Biochemist: Which surface does this 63-residue minibinder cover on its target, deoxyribose-phosphate aldolase from Mycoplasmoides gallisepticum?

The target sequence is MSILNFNKLIDHTNLKANATYEEIERLCHEAIEYGFFSVCVNPAYIRTAKKILLKSPVKVCTVVDFPLGQTFSEQKVYEAKTSIKMGADEIDMVINIPELINGCACVIDEIRQVKKVCGEKILKVIVETALLNEEQIRKATLACIDGGADFIKTSTGFSTRGASLNDIKIMQQASQNKILIKASGGISTARELIEFVKVGADRIGTSRSVKLMQELKTMDLAK

The starting binder is NLPADMVVILIRDLSRAEYKNRPAIVEEIQWWIGKLAPGAEKLRKEFQRQVKEALKKPPERVQ

Predicted complex (target, then binder):
Amino acid sequence: MSILNFNKLIDHTNLKANATYEEIERLCHEAIEYGFFSVCVNPAYIRTAKKILLKSPVKVCTVVDFPLGQTFSEQKVYEAKTSIKMGADEIDMVINIPELINGCACVIDEIRQVKKVCGEKILKVIVETALLNEEQIRKATLACIDGGADFIKTSTGFSTRGASLNDIKIMQQASQNKILIKASGGISTARELIEFVKVGADRIGTSRSVKLMQELKTMDLAK
Amino acid sequence: NLPADMVVILIRDLSRAEYKNRPAIVEEIQWWIGKLAPGAEKLRKEFQRQVKEALKKPPERVQ
Repeated sequence: MSILNFNKLIDHTNLKANATYEEIERLCHEAIEYGFFSVCVNPAYIRTAKKILLKSPVKVCTVVDFPLGQTFSEQKVYEAKTSIKMGADEIDMVINIPELINGCACVIDEIRQVKKVCGEKILKVIVETALLNEEQIRKATLACIDGGADFIKTSTGFSTRGASLNDIKIMQQASQNKILIKASGGISTARELIEFVKVGADRIGTSRSVKLMQELKTMDLAK
Repeated sequence: NLPADMVVILIRDLSRAEYKNRPAIVEEIQWWIGKLAPGAEKLRKEFQRQVKEALKKPPERVQ
């Protein structure tokens, strides 16, 4: 078995608007079986996931103001606080994308406010790279650092594209090792997973995690 | 080129690893370097140089 343990970098994700209890139950059992880092679910399923995962090391990740990110900072703060109270271990918040594009320092303030209620819990900030040019991705990375986010995250999965290798390269260069990087959206093959990790991704968000692990197994990564 | 990709990933892990964990990571890096094609001597030498450089530095921290 390779020392890398790619399974431990995966946030096993179901954020469908119509996800059923049975689908979330299966998601949680798959995360236990394959040893994924977390499940990532909409807030309505935080308690369900936490209950199923109670005796396992698998974490519960949820989203805030997903997928648009354009509500008020007070509402994002309240949503994050409530989600943590309900059992979330990690928060993936969508940045206010128009304010980021407009160059408003208010996005930094918003990240700070949300991180304050997260405390020691991980905050990841989704910047929706599909809607940004390269300079905007650099500025987003710096804003996430200044705001105190633990991760910058590429994509909601609800835009015109998911993560690209170029997104990660720009984020890695701008990060100066001060923030971790989550790649998400459209990562569907083991080769893609390896390439994203190679260029700097520290976490991978995907709904196709079981397929990825099965593909990795056939690639004979063990000594 | 899977062996090369794995070496790149593992060197990054080496740079972050606690001193006590580094020998195991170095061992796996050498295994993957051994999987490189016979004609890849320039790449093999470059990876060995990077391993030496990583070992000279304390664990990197992301903060």

Structural biologist: It covers a patch where the target's two ends lie beside a helix, a strand and nearby loops, mixing hydrophobic and charged side chains. Every structure and binding outcome here is computed, and nothing is measured. Each variant is compared with the parent sequence, the best design up to that point.

Biochemist: Would R16K+V62D make the binder better?

Structural biologist: Probably not; it is predicted to be far worse. In the parent, R16 forms a salt bridge with target D202, and V62 rests on target L180. The variant cannot be placed reliably. Lysine's shorter reach or a charge beside leucine could be responsible.

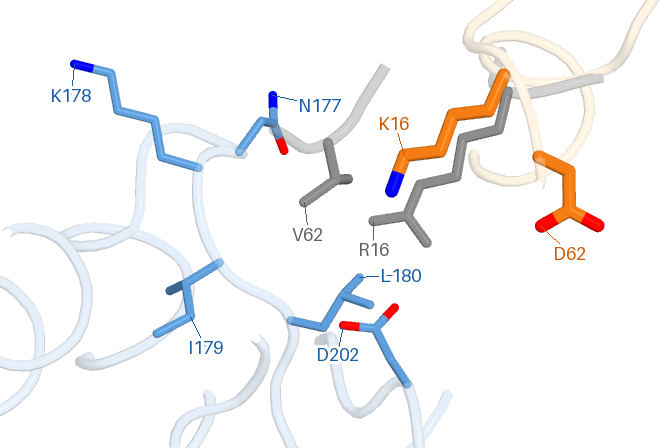
R16K+V62D laid onto the parent's pose near target L180 and D202, with old side chains gray, new ones orange and target residues blue. Throughout, dashed lines are the polar contacts of just the one model drawn; the discussion ignores those that don't recur across predictions.

Biochemist: Would R12G+E28S bind better or worse than the parent sequence?

Structural biologist: Far worse, by prediction. R12, in the binder's first helix, hydrogen bonds to the backbone of target V197 and G200 and pairs with target D202. E28, in the second helix, hydrogen bonds to target S2. No dependable pose emerges, plausibly because both replacements are too short, and glycine can also loosen a helix.

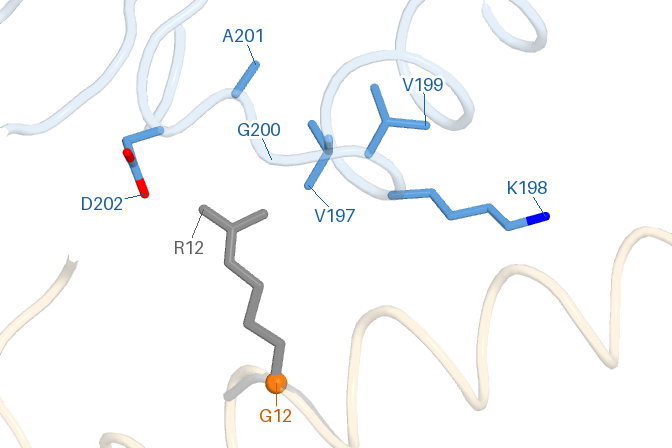
R12G laid onto the parent's pose, with target V197, G200 and D202.

Biochemist: Does M6L+V62I represent an improvement in binding?

Structural biologist: Yes, a predicted improvement, and it becomes the parent. In the first helix, M6 touches target F6, whereas L6 touches target L4. In the binder's tail, I62 keeps target L180 and adds target N177, K178 and I179, so the extra carbon may fill that patch better. Binder I25 also gains target I3. Either swap could account for the gain.

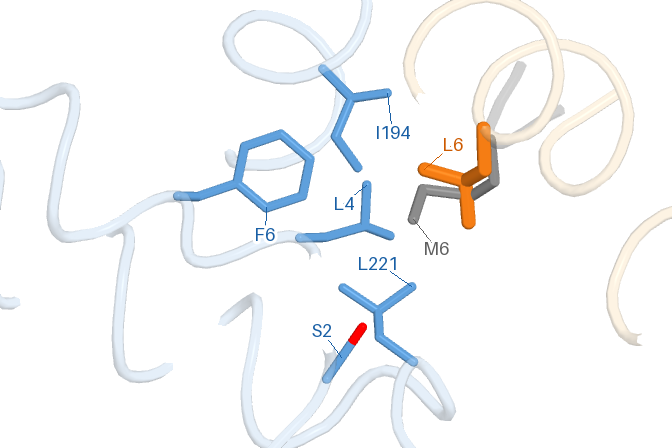
M6L with target L4 and F6.

Biochemist: Does I9V+E28Q leave the target bound more firmly?

Structural biologist: No, far less firmly in the prediction. I9, in the first helix, lies against target F6, V197 and K198, while E28 hydrogen bonds to target S2 and the backbone of target I3. The variant's placement is uncertain, but valine may underfill the hydrophobic site, and neutral glutamine may accept those bonds less well.

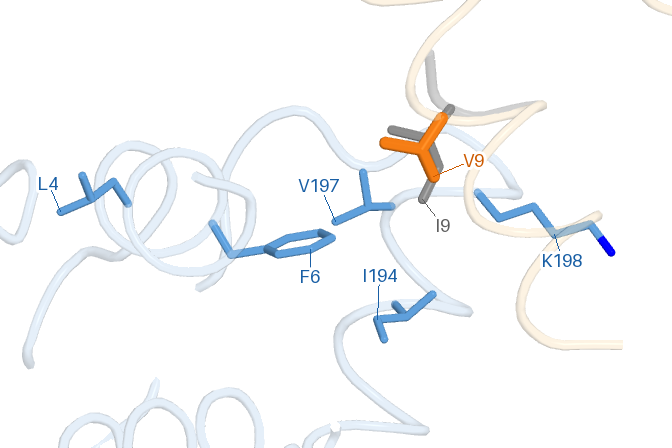
I9V with target F6, V197 and K198.

Biochemist: What verdict would you give E60L+R61K?

Structural biologist: Favourable; predicted binding goes up, and both swaps carry forward. Their own contacts don't explain it: in the tail, position 60 only grazes target N177 before and after, and 61 has no lasting partner. Elsewhere, L2 trades target I194 for L221 and R12 regains its bridge to target D202, while E27 loses target K223 and I62 loses target N177.

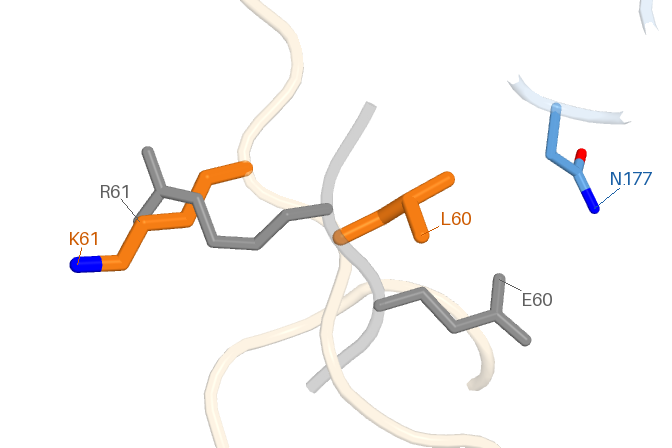
E60L+R61K with target N177.

Biochemist: Does L2A+L60Y weaken or strengthen the grip?

Structural biologist: It greatly weakens the modelled grip. L2, at the start of the first helix, spans target M219 and L221, but alanine reaches only the latter. Y60 just brushes target N177, as leucine does. R12's salt bridge and W31's contact with target K223 also disappear. A looser hold on the target's C-terminal end is one plausible cause.

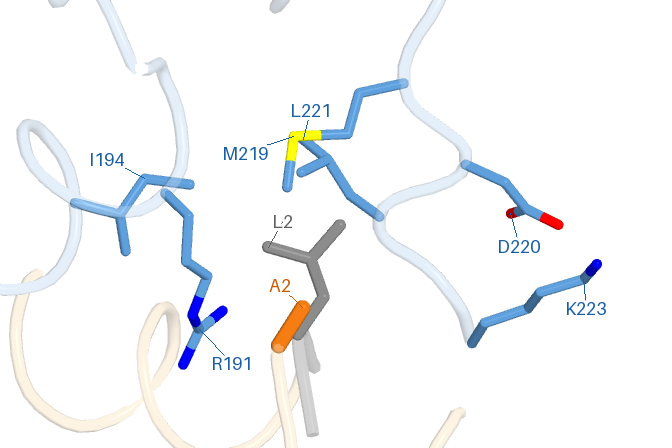
L2A with target M219 and L221.

Biochemist: Would I25M+E28S make the binder better?

Structural biologist: Probably not; the prediction looks worse. Position 25, in the second helix, meets target I3 either way. Serine, however, gives up E28's packing and hydrogen bonds with target S2 and I3, and merely skims target K223. That may be the main cost, though L6 also loses target F6 and R12 its salt bridge.

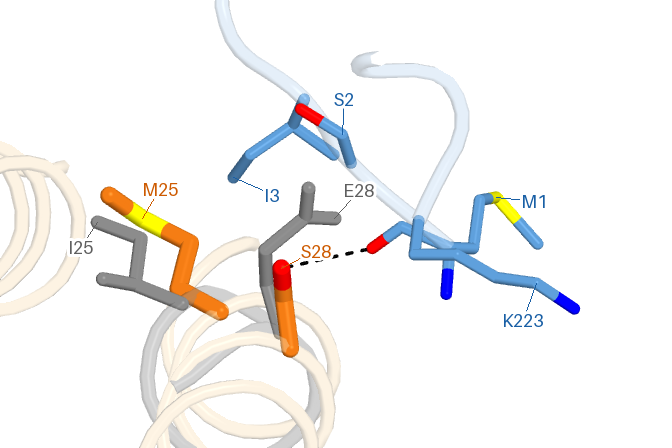
I25M+E28S with target S2, I3 and K223.

Biochemist: Would L2V+E28D bind better or worse than the parent?

Structural biologist: Much worse, as computed. V2 sits against target R191 instead of M219 and L221. D28 leaves target S2 and I3 for a salt bridge with target K223. Both swaps keep their chemical class while shortening the side chain, which suggests that reach matters at one or both positions.

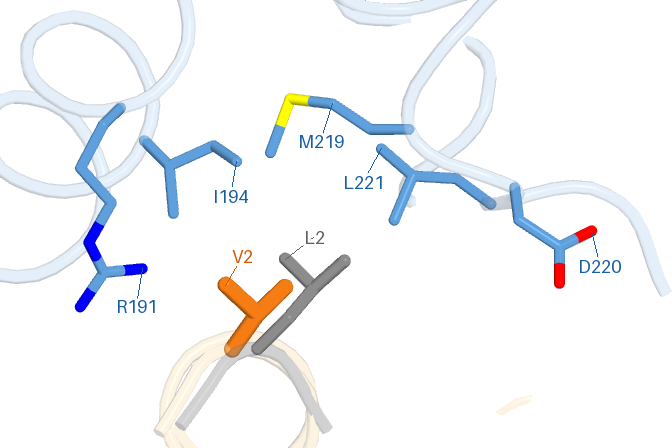
L2V with target R191, M219 and L221.

Biochemist: Is R12H+W32Y an improvement?

Structural biologist: No, a predicted regression. Histidine, shorter and mostly neutral, loses arginine's hydrogen bond to target G200 and bridge to target D202, and scarcely reaches target Q172. In the second helix, Y32 contacts target L4 where tryptophan covers target L221. Either loss could matter.

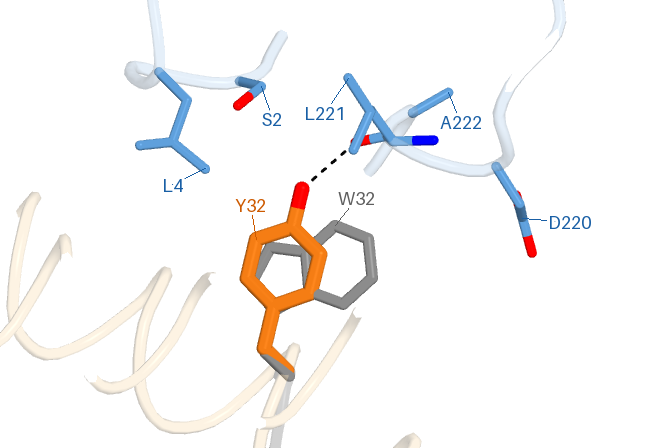
W32Y with target L4 and L221.

Biochemist: Does R12Q+I25V hold the target more firmly?

Structural biologist: No, it is expected to hold less firmly. Q12 makes a hydrogen bond to the backbone of target K198, replacing arginine's contacts with target G200 and D202. V25 still meets target I3, so the loss of arginine seems the likelier cause.

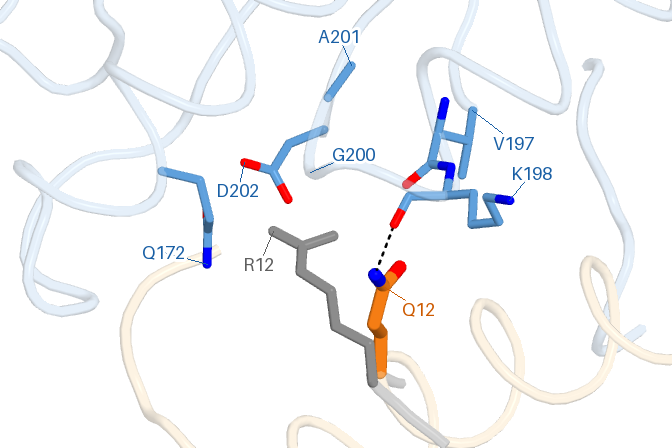
R12Q with target K198, G200 and D202.

Biochemist: What is the verdict on R12A+E28S?

Structural biologist: Unfavourable; computed binding falls sharply. A12 has no stable contact in place of those with target G200 and D202. S28 touches target I3 but lacks glutamate's hydrogen bonds. The pose shifts, and L2, L6 and W31 lose target L221, F6 and K223, respectively. The long polar side chains may help keep that packing aligned.

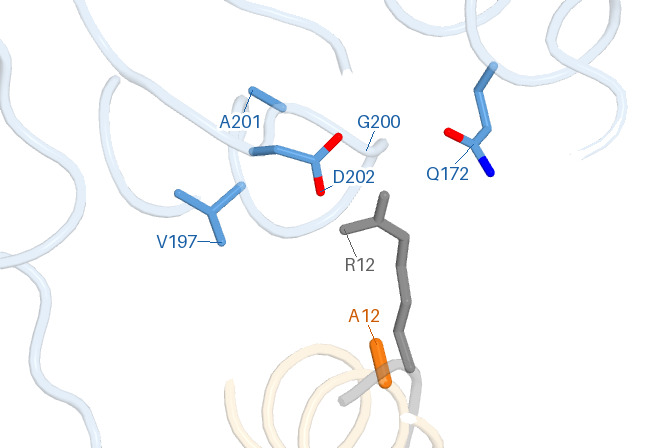
R12A with target G200 and D202.

Biochemist: Does I11L+I25V weaken or strengthen the grip?

Structural biologist: It strengthens the predicted grip and becomes the parent sequence. Position 11, in the first helix, has no regular target partner either way, and 25 stays on target I3, so there is no clear local explanation. Farther off, I62 picks up target N177 and I179. Valine's tolerance here also points to R12Q as the problem in R12Q+I25V.

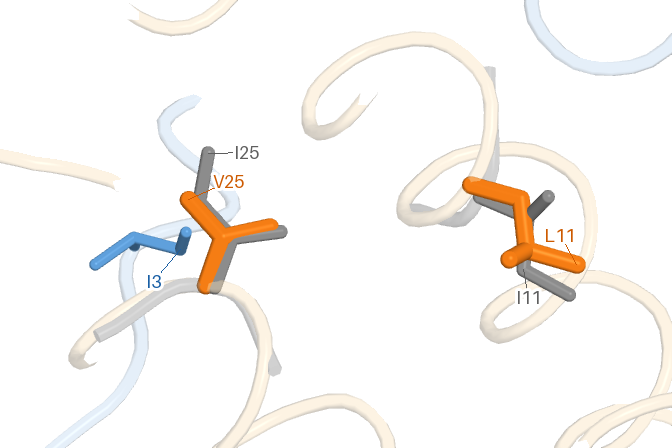
I11L+I25V with target I3.

Biochemist: Would S15R+A40E make the binder better?

Structural biologist: Probably, yes; it is predicted to be better, and both swaps are kept. Neither position 15 in the first helix nor 40 in a loop consistently touches the target, before or after. The contacts leave this gain unexplained.

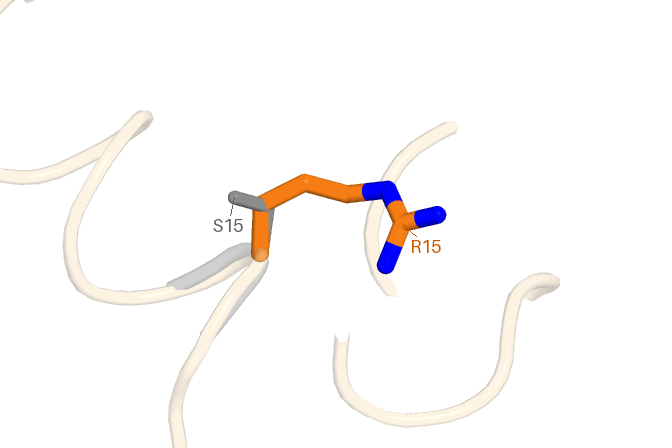
S15R, with no target residue near enough to be drawn.

Biochemist: Would A24T+V25T bind better or worse?

Structural biologist: Far worse, as modelled. These second-helix residues lightly touch target I3 in the parent, and neither threonine maintains that. I62 also loses target I179. Those are small losses for such a drop, so threonine's polarity and poor helix preference may contribute.

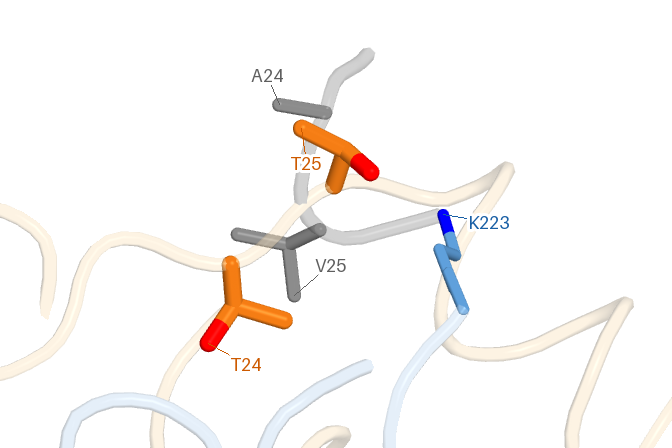
A24T+V25T with target K223, the parent binder laid onto the variant's pose.

Biochemist: Does L60W+I62E improve binding?

Structural biologist: No, it is a large predicted regression. W60 lies against target N177, as leucine does, but E62 loses isoleucine's whole patch, target N177 through L180. As with V62D, a negative charge seems ill suited to a site that offers nonpolar packing.

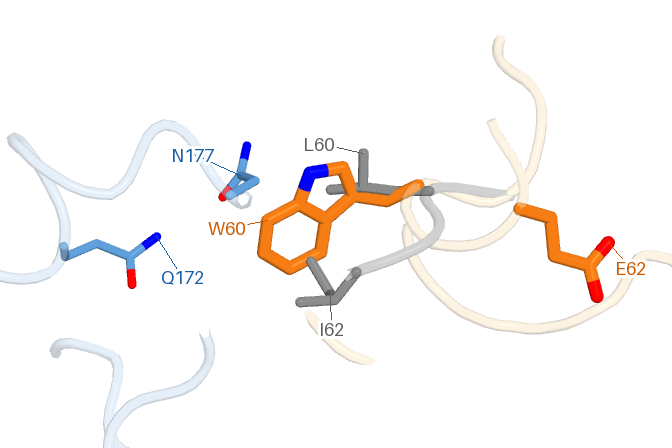
L60W+I62E with target Q172 and N177, the parent binder laid onto the variant's pose.

Biochemist: Does L6Y+A24L leave the target bound more firmly?

Structural biologist: No, less firmly by prediction. Y6 retains target L4 and F6, adds target I194 and hydrogen bonds to target D220, while L24 settles onto target I3. D5 gains target I194, and R12 bridges to target D202. Yet L2 and W32 both lose target L221, and R12 loses its backbone bond to target A201. The added bulk may displace contacts worth more than it brings.

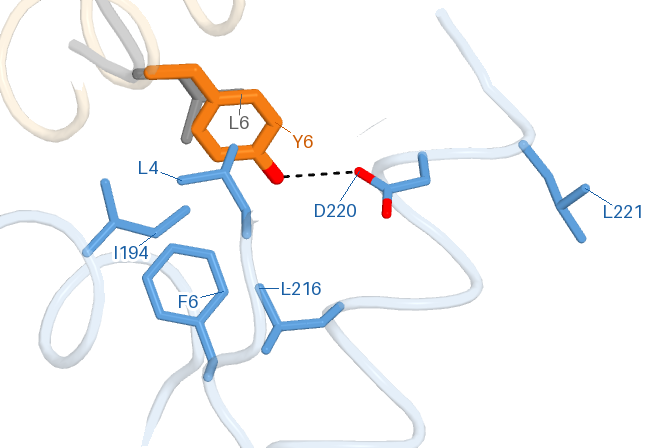
L6Y with target L4, F6, I194 and D220.

Biochemist: What verdict does V8D+E28M get?

Structural biologist: Unfavourable; modelled binding drops steeply. D8, in the first helix, keeps valine's contact with target K198 and adds a salt bridge to it, while position 28 stays on target I3. Again L2 and W32 lose target L221. The new bridge may not repay that loss or aspartate's weak helix preference.

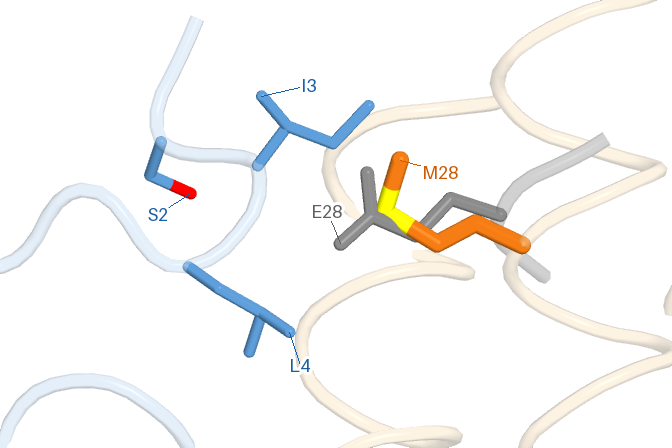
E28M with target S2, I3 and L4.

Biochemist: Which design comes out best overall?

Structural biologist: The one carrying M6L+I11L+S15R+I25V+A40E+E60L+R61K+V62I. It is predicted to bind far better than the start, with a confidently modelled interface.

Its sequence is NLPADLVVILLRDLRRAEYKNRPAVVEEIQWWIGKLAPGEEKLRKEFQRQVKEALKKPPLKIQ

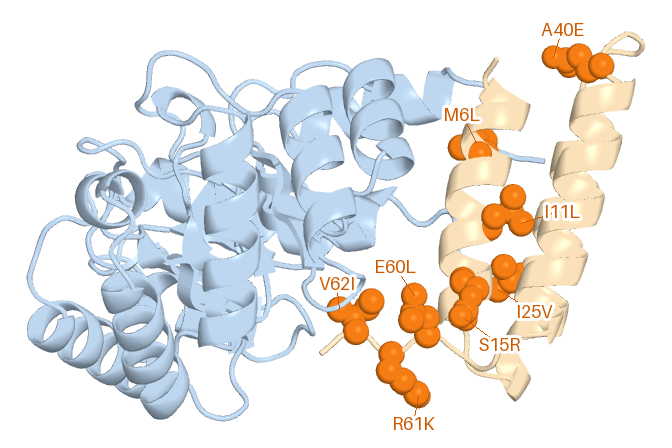
The final complex, with the target pale blue, the binder pale orange and side chains that differ from the start as orange spheres.

Biochemist: So what does this target want from a binder?

Structural biologist: The predictions favor a hydrophobic face along the first helix: L2 on target M219 and L221, L6 on target L4 and F6, I9 on target F6, V197 and K198, and L10 on target I3 and L4. W31 and W32 cover target K223 and L221, and the tail's aliphatic I62 covers target N177 through L180.

Around that packing, they favor charged side chains: R12 reaching the backbone of target V197 and A201, R16 pairing with target D202, D5 pairing with target R191 and K198, and E28 against the target's N-terminal end. Every variant replacing R12 or E28 fares worse.

Because the swaps come in pairs, blame for any single one is an inference. Still, the predictions argue against shortening binder positions 2 or 9, acids at 8 or 62, threonines at 24 and 25, and extra bulk at 6 and 24, especially where new contacts come at the expense of target L221.